# Editing a minibinder against a Truepera fasciclin protein

A phenylalanine on a loop near the start of the chain marks one edge of this site on Beta-Ig-H3/fasciclin from Truepera radiovictrix. Beside it, helices and strands form a hydrophobic patch, with charged and polar residues around the rim. All structures and outcomes here are computed predictions, with nothing measured in a lab.

Target sequence: MVGVEPTEPAFGTFSSALADEELADVRELLMQEGPYTVFVPGNAAFDAYFEARGITKEAFLASDEMPEIIRAHIALGKYNADTLLGNDTLTAENLNGDTLTISREGDDFYVNGVPVDGPVVEGTGNVKNGALHFLLGVIEP

Starting binder: SEESPMELLIKLLGRVEDAIDEKGIEDEKYWKKIVKEAKEEIKEYPELIKDFEKLLNAMLKRIRREAEKAKQ

Co-folded model of the target and the binder:
Amino acid sequence: MVGVEPTEPAFGTFSSALADEELADVRELLMQEGPYTVFVPGNAAFDAYFEARGITKEAFLASDEMPEIIRAHIALGKYNADTLLGNDTLTAENLNGDTLTISREGDDFYVNGVPVDGPVVEGTGNVKNGALHFLLGVIEP
Amino acid sequence: SEESPMELLIKLLGRVEDAIDEKGIEDEKYWKKIVKEAKEEIKEYPELIKDFEKLLNAMLKRIRREAEKAKQ
């Protein structure tokens, strides 16, 4: 029962991963002005990813691959609704230095083919230090 | 230790999503309790509450839409 899990029933998988000591540099980066965009897979998205790979959430959180996966979901720049709705296709650079291709079908958006939790409308994703969007899948490097 | 606004939003929204995963969207009393607790944690930051509510509403719309499709 020792660890980062409180007595309350809820921890998000992305939040648990981001809290890991291996990502302290990322957390420090997010304290600065940015702007940054974070694409957060929901728990169901992570669970499907775990099932497809035959691993547990606990194994993922302890894995050598976890930091690279989390960094893949964080982009330099502010990709809020205004930016997303103004373009049919655009690219962003993530913290691994890889390109994220953001594509559009109407009000539905995809990041490297992974659906954004939508629809994206005016005001979506805009936060103080950048943008935050939920994803319906996990971006794989 | 200190958390960025982005980290805190991700954490609090994740707690609500976990509650919905556990008890279902229709058990409104349970996940609304978690929402109330989340808002209490950030009550001194009105802009963060505003951001949390917008993202929460978007998340709830998705979950309800998915639940409706599952009936078909």
């Amino acid at each position: 029962m020792v660890g980062v899990e409180p007595t309350e029933p809820a921890f998000g998988t992305f939040s648990s991963a981001l809290a890991d000591e291996e990502l302290a540099d990322v957390r420090e980066l997010l304290m600065q002005e940015g702007p940054y965009t974070v694409f957060v897979p929901g728990n169901a998205a992570f669970d499907a990813y775990f099932e497809a790979r035959g691993i547990t959430k606990e194994a993922f959180l302890a894995s050598d691959e976890m930091p690279e996966i989390i960094r893949a979901h964080i982009a330099l720049g502010k990709y809020n609704a205004d930016t997303l709705l103004g373009n049919d296709t655009l690219t962003a650079e993530n913290l691994n230095g890889d390109t994220l291709t953001i594509s559009r079908e109407g009000d539905d958006f995809y990041v490297n083919g992974v659906p954004v939790d939508g629809p994206v409308v005016e005001g979506t994703g805009n936060v103080k230090n950048g943008a935050l969007h939920f994803l319906l899948g996990v971006i794989e490097p | 230790s200190e958390e960025s606004p982005m980290e805190l939003l991700i954490k609090l929204l994740g707690r609500v999503e976990d509650a919905i995963d556990e008890k279902g969207i229709e058990d409104e009393k349970y996940w609304k309790k978690i929402v109330k607790e989340a808002k209490e944690e950030i009550k001194e930051y009105p802009e963060l509450i505003k951001d949390f509510e917008k993202l929460l509403n978007a998340m709830l719309k998705r979950i309800r839409r998915e639940a409706e499709k599952a009936k078909q």

The binder is a 72-residue helical miniprotein. Its first helix lays Met6, Leu9 and Ile10 against the patch, while Glu17 and Asp18 reach the target's Asn43 and Asp18 also meets that loop phenylalanine, Phe11. From the third helix, Leu55 touches target Leu132 and Arg62 forms a salt bridge with target Asp117. Each candidate is made from, and compared with, the best design so far, called the parent sequence.

## Met6→Leu

With Met6→Leu, the candidate ranks about the same. Near the beginning of the first helix, methionine reaches the target's Val38, Val127, Gly130, Ala131 and Leu132. The branched leucine keeps the valines and trades the rest for Tyr36 as the pose shifts. This looks like an even exchange of hydrophobic contacts, and the edit is not kept.

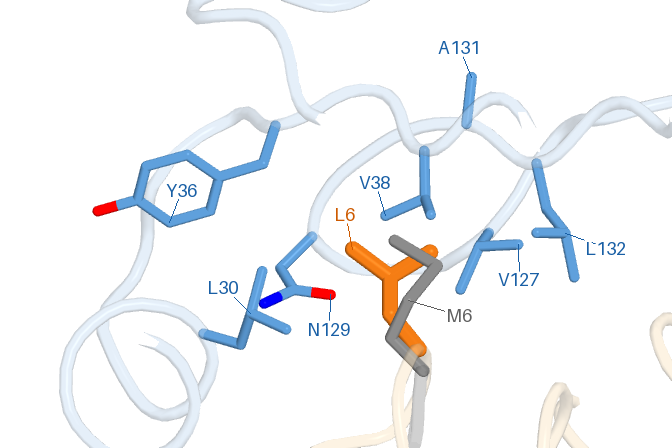
Met6→Leu near target Tyr36, Val38, Val127 and Leu132, with the old side chain gray, the new one orange and target residues blue. Throughout, dashed lines are the polar contacts of just the one model drawn; the text follows the consensus of the predictions, so the two can differ.

## Glu66→Val

Glu66→Val leaves predicted affinity essentially unchanged. This third-helix glutamate only grazes target Leu136, and valine makes no lasting contact. The position seems too peripheral for its charge to matter much, and the parent sequence stays.

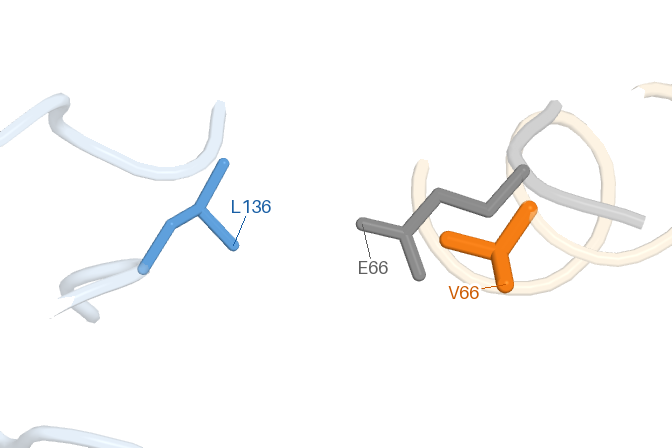
Glu66→Val beside target Leu136.

## Ile63→Leu

Ile63→Leu makes the modelled interaction much stronger. Neither side chain at this third-helix position holds a contact with the target, but the pose shifts. Binder Lys11 now meets target Phe11, binder Gly14 forms a backbone-to-backbone hydrogen bond with target Gly12, and binder Asp21 hydrogen-bonds to Asn43. Binder Leu13 meanwhile leaves Phe134.

The effect is presumably indirect. Leucine suits a helix better than the β-branched isoleucine and may change how the binder's helices settle together. This becomes the parent sequence.

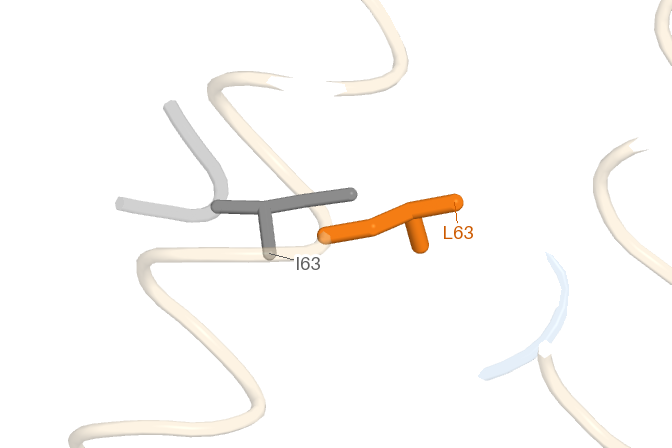
Ile63→Leu, with no target residue near enough to be drawn.

## Gly14→Phe

Predicted affinity falls sharply with Gly14→Phe. The glycine sits where the first helix comes close enough to bond with the backbone of target Gly12. The new ring touches the target's Gly12, Phe14, Val40, Gly42, Asn43 and Phe134, but that hydrogen bond disappears and the pose moves. Binder Ile10 loses Val38, Arg15 loses Phe11 and Glu17 loses Gly42. The ring probably wedges the helix out of place despite its added contacts, and glycine stays.

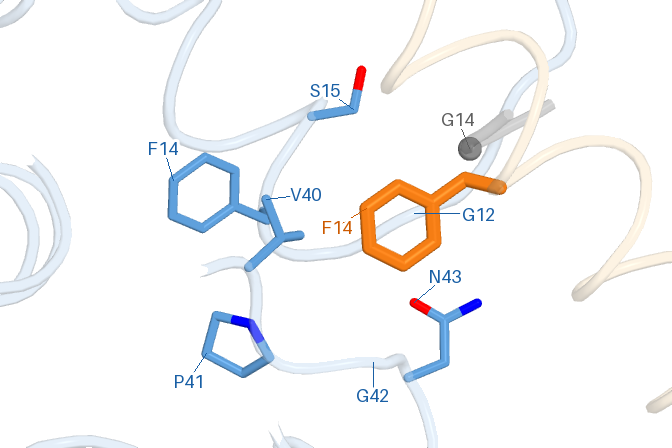
Gly14→Phe among target Gly12, Phe14, Val40, Gly42 and Asn43.

## Ile10→Gly

Ile10→Gly is predicted to destabilize the complex severely. Isoleucine projects from the first helix into the middle of the patch, against the target's Phe14, Ser15, Val38, Val40 and Leu132. With glycine, the binder cannot be placed reliably at all. The likely cause is the loss of a hydrophobic anchor, perhaps compounded by a floppier helix. The edit is dropped.

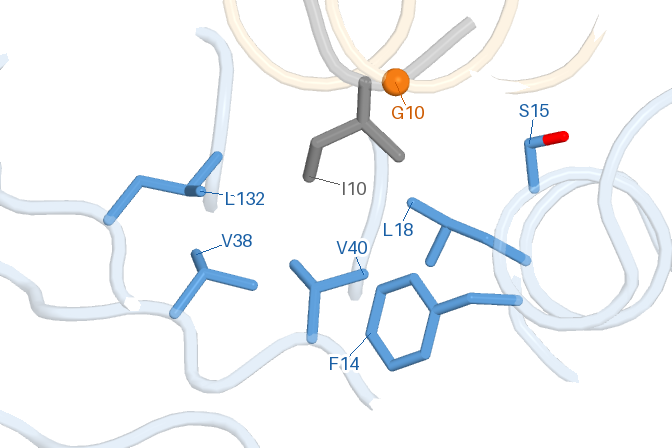
Ile10→Gly with target Phe14, Ser15, Val38, Val40 and Leu132.

## Glu2→Asp and Met6→Ile

Together, Glu2→Asp and Met6→Ile rank worse. In the binder's opening loop, glutamate rests against target Met31, which the shorter aspartate only brushes. Isoleucine keeps methionine's contacts with Val38 and Val127 but gives up Gly130 and Leu132.

The pose also shifts. Binder Glu7 loses its salt bridge to Arg27, and Ile10 leaves Ser15 and Val38 while picking up Phe11. Reduced reach at either edited position could be responsible, and neither edit is kept.

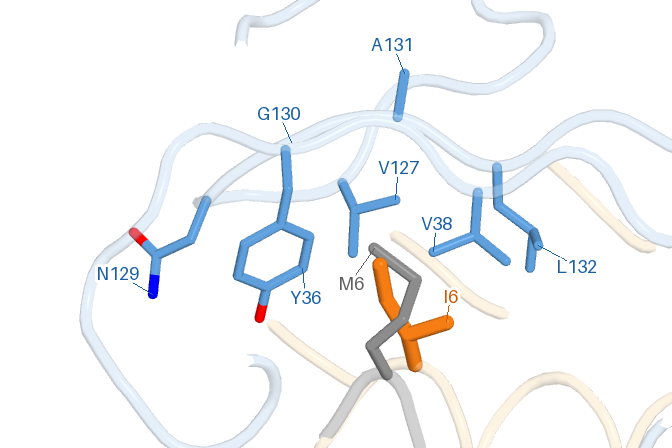
Met6→Ile near target Val38, Val127, Gly130 and Leu132.

## Glu7→Asp and Leu55→Arg

The pair Glu7→Asp and Leu55→Arg is predicted to weaken binding greatly. In the parent sequence, Glu7 pairs with target Arg27 and Leu55 lies against target Leu132, whereas this candidate has no dependable pose. Aspartate may be too short for the salt bridge, and arginine brings a charge to a hydrophobic strand surface. Either could account for the result, and both are discarded.

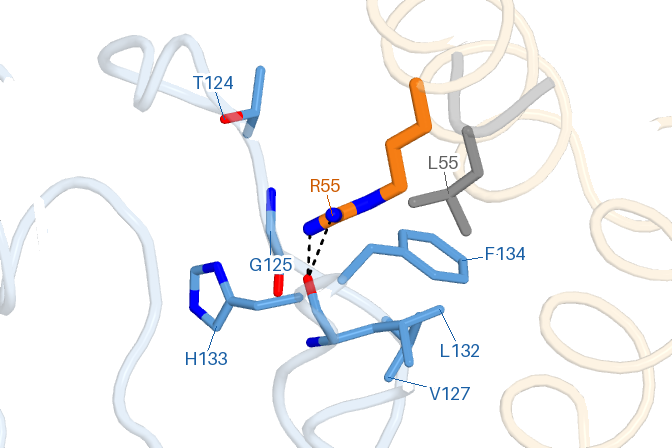
Leu55→Arg near target Val127, Leu132 and Phe134.

## Asp21→Phe

The modelled interaction gets weaker with Asp21→Phe. Far along the first helix, aspartate hydrogen-bonds to target Asn43. Phenylalanine cannot replace that bond and finds no stable contact of its own. The binder shifts, again losing the Glu7 salt bridge and Ile10's hold on Ser15 and Val38. A polar contact here may help keep the whole helix aligned, and Asp21 stays.

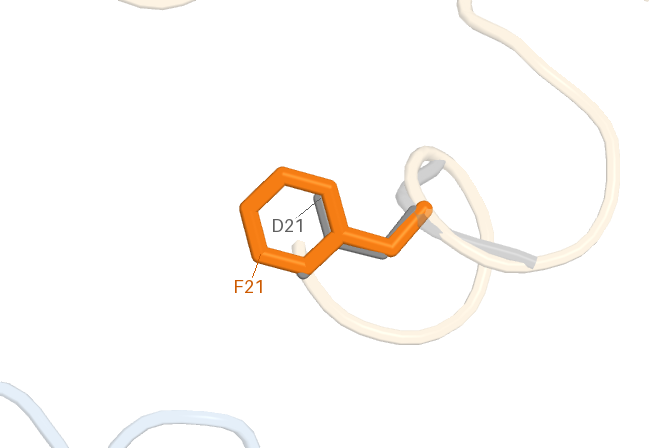
Asp21→Phe, with the old binder superposed on the new pose and no target residue close enough to show.

## Lys11→Val

Lys11→Val lowers predicted affinity. The binder's lysine lies against target Phe11, probably using the hydrocarbon part of its long side chain. Valine loses the ring and merely skims Ser15. Although hydrophobic, it seems too short for the job, and it is also less comfortable in a helix. The edit is not adopted.

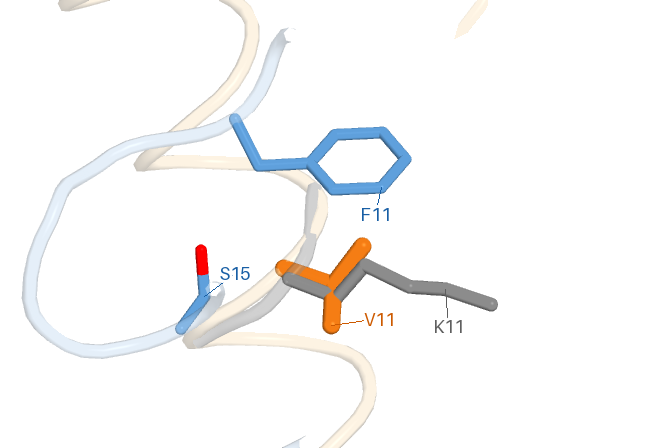
Lys11→Val beside target Phe11 and Ser15.

## Ala58→Ile

Ala58→Ile is predicted to stabilize the complex. From the third helix, alanine hardly reaches the target's Asp117 and Phe134, while isoleucine sits properly against the Phe134 ring. The larger aliphatic side chain plausibly fills spare room over this strand residue. The candidate becomes the parent sequence, carrying Leu63 and Ile58.

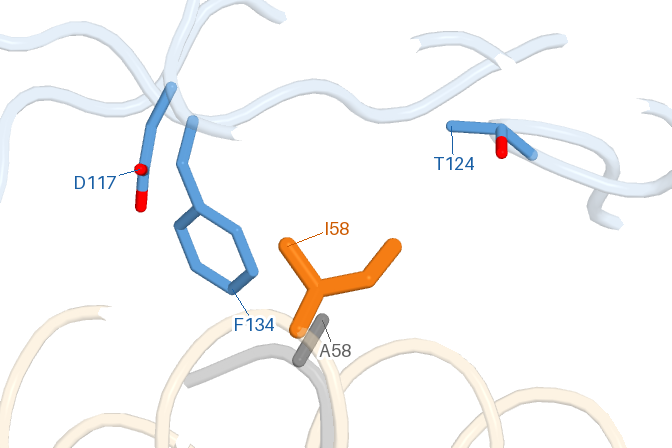
Ala58→Ile near target Asp117, Thr124 and Phe134.

## Lys11→Arg

Lys11→Arg makes no appreciable difference to the ranking. Where lysine rests against target Phe11, arginine makes only glancing contact with Phe11 and Ser15. It preserves the length and positive charge, which may be why it is tolerated where valine is not. The parent sequence is unchanged.

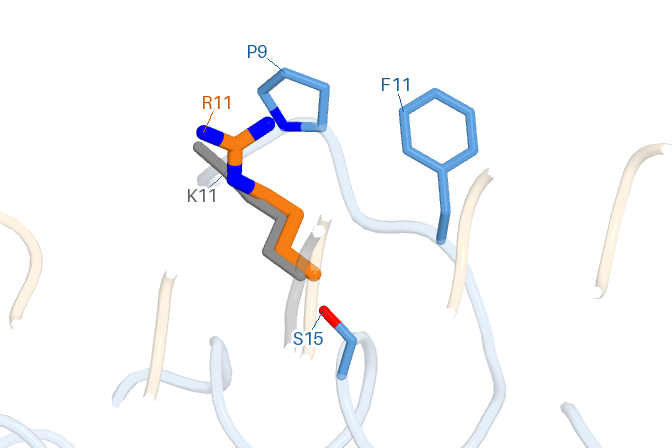
Lys11→Arg with target Pro9, Phe11 and Ser15.

## Glu7→Pro and Arg65→Ala

Combining Glu7→Pro with Arg65→Ala makes the modelled interaction far weaker. Each edit removes a salt bridge, Glu7's with target Arg27 and Arg65's with target Asp117. Proline touches Leu30 and Met31 instead, while alanine reaches nothing consistently. Binder Ser4, Met6 and Ile58 also lose contact with Leu30, Ala131 and Phe134, respectively.

Proline lacks a backbone amide hydrogen and may disturb the first helix, but that cannot be separated from the lost charges. Neither edit goes forward.

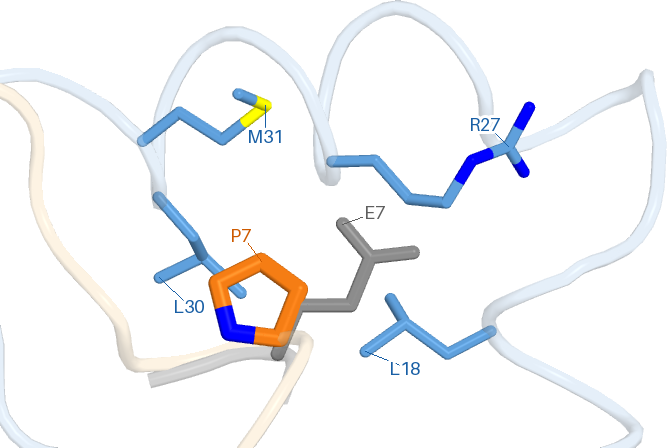
Glu7→Pro near target Leu18, Arg27, Leu30 and Met31.

## Glu17→Leu

With Glu17→Leu, the candidate ranks much worse. This first-helix glutamate lies against the target's Gly42 and Asn43 and hydrogen-bonds to the Asn43 backbone. Leucine cannot make that bond and ends up beside Ala10 and Phe11. The pose shifts much as it does with Asp21→Phe, costing the Arg27 salt bridge and part of Ile10's packing. The Asn43 region appears to need polar partners, so Glu17 is retained.

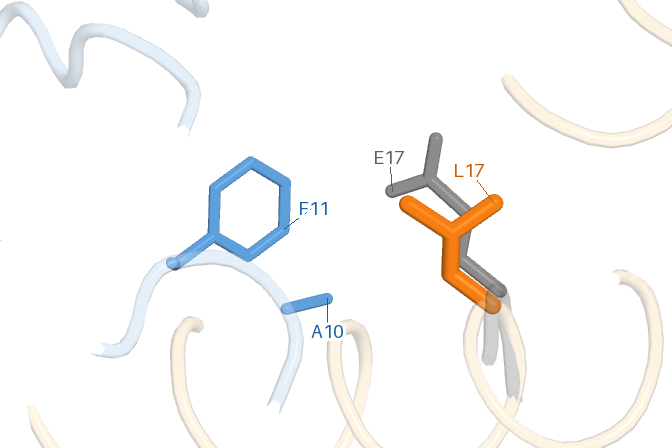
Glu17→Leu near target Ala10 and Phe11, with the old binder superposed on the new pose.

## Leu55→Val and Arg62→Asn

Leu55→Val with Arg62→Asn has no clear effect on predicted binding. Valine keeps leucine's contact with target Phe134 but loses Leu132. Asparagine gives up Leu136 and replaces the salt bridge to Asp117 with a hydrogen bond to that residue's backbone. Binder Arg65 loses its bridge to Asp117 too.

Elsewhere, binder Glu47 forms a salt bridge with Lys128, while Asp51 and Lys54 bond to the backbone of Lys128 and Asn126, respectively. These gains may offset the losses. The parent sequence stands.

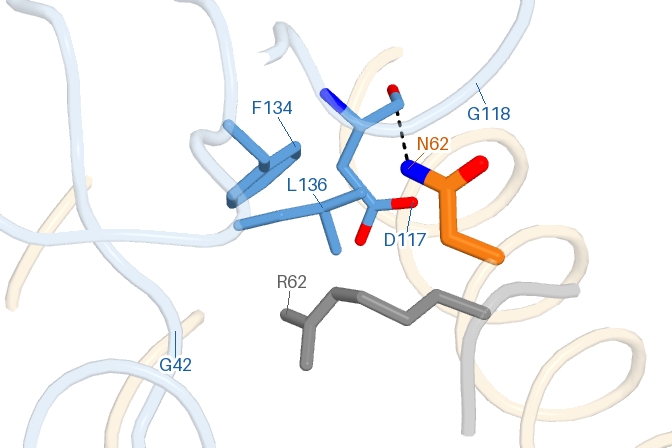
Arg62→Asn near target Asp117, Phe134 and Leu136.

## Ile34→Glu

The ranking holds about level with Ile34→Glu. On the second helix, isoleucine makes only faint contact with target Pro9, and glutamate makes none that persists. The position seems to contribute little to the interface, and the edit is left behind.

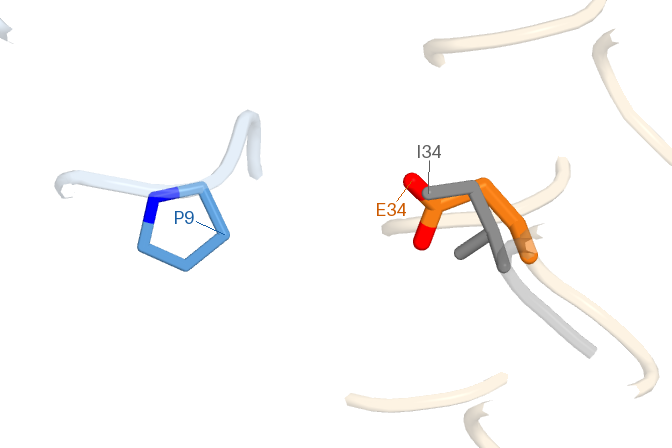
Ile34→Glu beside target Pro9.

## Ser4→Leu

Ser4→Leu brings a steep fall in predicted affinity. Just before the first helix, serine nestles against the target's Leu30 and Met31. Leucine loses both and only brushes Asn129, while binder Met6 picks up Asn129 and the Glu7 salt bridge to Arg27 breaks. Those hydrophobic neighbours might seem to invite leucine, but there may be no room for it. Serine can also cap the start of a helix, which leucine cannot. The edit is dropped.

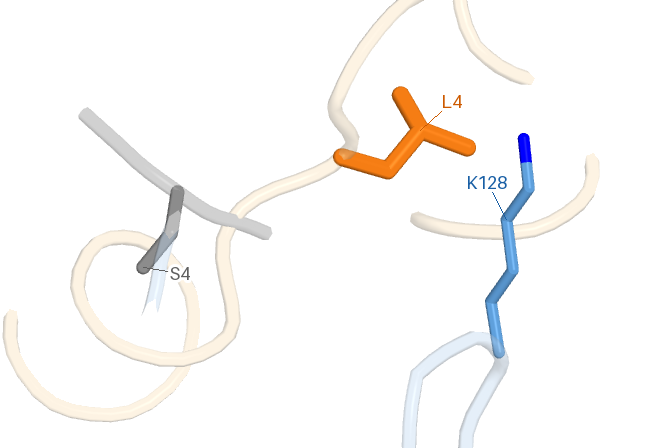
Ser4→Leu with target Lys128, the old binder superposed on the new pose.

## Ser4→Val

Ser4→Val is predicted to weaken binding markedly. Valine likewise loses serine's contacts with Leu30 and Met31, and lies against target Lys128. That a smaller hydrophobic residue also fares badly suggests either a very tight space or a role for the serine hydroxyl. Ser4 stays.

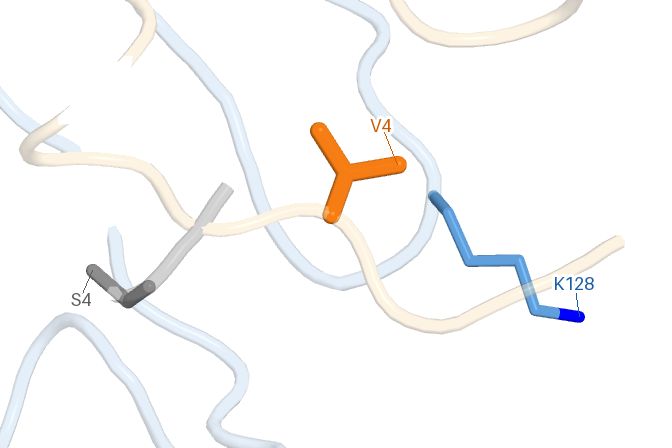
Ser4→Val with target Lys128, the old binder superposed on the new pose.

## Met6→Leu and Lys11→Arg

Made together, Met6→Leu and Lys11→Arg strengthen the modelled interaction. Leucine keeps the target's Val38, Val127 and Leu132, exchanging Gly130 and Ala131 for Tyr36. Arginine rests against Phe11 as lysine does, while binder Ile58 loses its contact with Phe134.

Each edit alone is roughly neutral, though Met6→Leu is tested singly only on the starting design. Here leucine holds both Tyr36 and Leu132, and arginine meets Phe11 more fully than it does alone. The edits may therefore cooperate, or leucine may suit the newer background better. Both are kept.

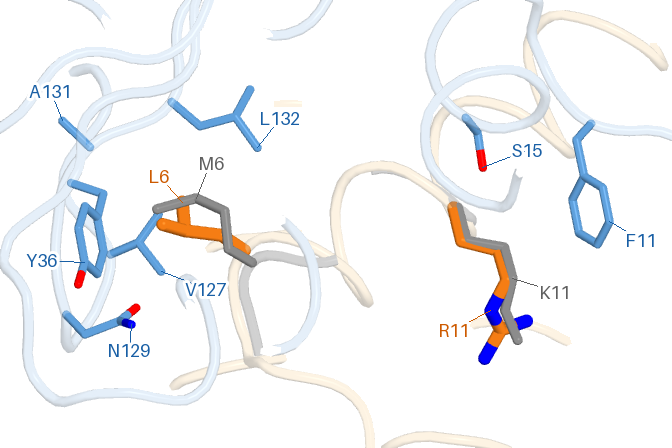
Met6→Leu and Lys11→Arg with target Phe11, Ser15, Tyr36, Val127 and Leu132.

## The resulting design

This last candidate is the best overall. It carries Met6→Leu, Lys11→Arg, Ala58→Ile and Ile63→Leu, ranks far better than the start and has a confidently predicted interface.

Final binder: SEESPLELLIRLLGRVEDAIDEKGIEDEKYWKKIVKEAKEEIKEYPELIKDFEKLLNIMLKRLRREAEKAKQ

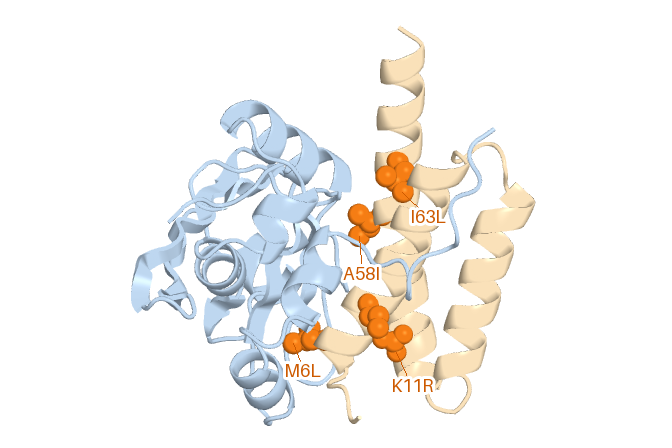
The final complex, with the target pale blue, the binder pale orange and side chains that differ from the start as orange spheres.

## What this target wants

The predictions favor a first helix that sets aliphatic side chains into the hydrophobic patch. Binder Ile10 is central, against target Phe14, Val38, Val40 and Leu132, with Leu6 and Leu9 covering Val127. Glycine at binder position 14 appears to let the helix approach the backbone of target Gly12, and a long side chain such as lysine or arginine at position 11 suits the Phe11 ring.

Toward the ends of that helix, the predictions favor polar residues. Binder Ser4 fits beside Leu30 and Met31, Glu7 pairs with Arg27, and Glu17, Asp18 and Asp21 hydrogen-bond to Asn43. Glu7's importance is less certain, since it is only changed alongside other edits.

On the third helix, binder Leu55 and Met59 cover Phe134. Isoleucine is favored over alanine at 58, although its own contact does not persist, and leucine is strongly favored over isoleucine at 63 without any steady target contact. Arg62 and Arg65 pair with Asp117, but those bridges appear replaceable when other polar contacts form.

The predictions argue against bulk at binder position 14, stripping the side chain from 10, a short branched residue at 11, and hydrophobic replacements at 4, 17 or 21.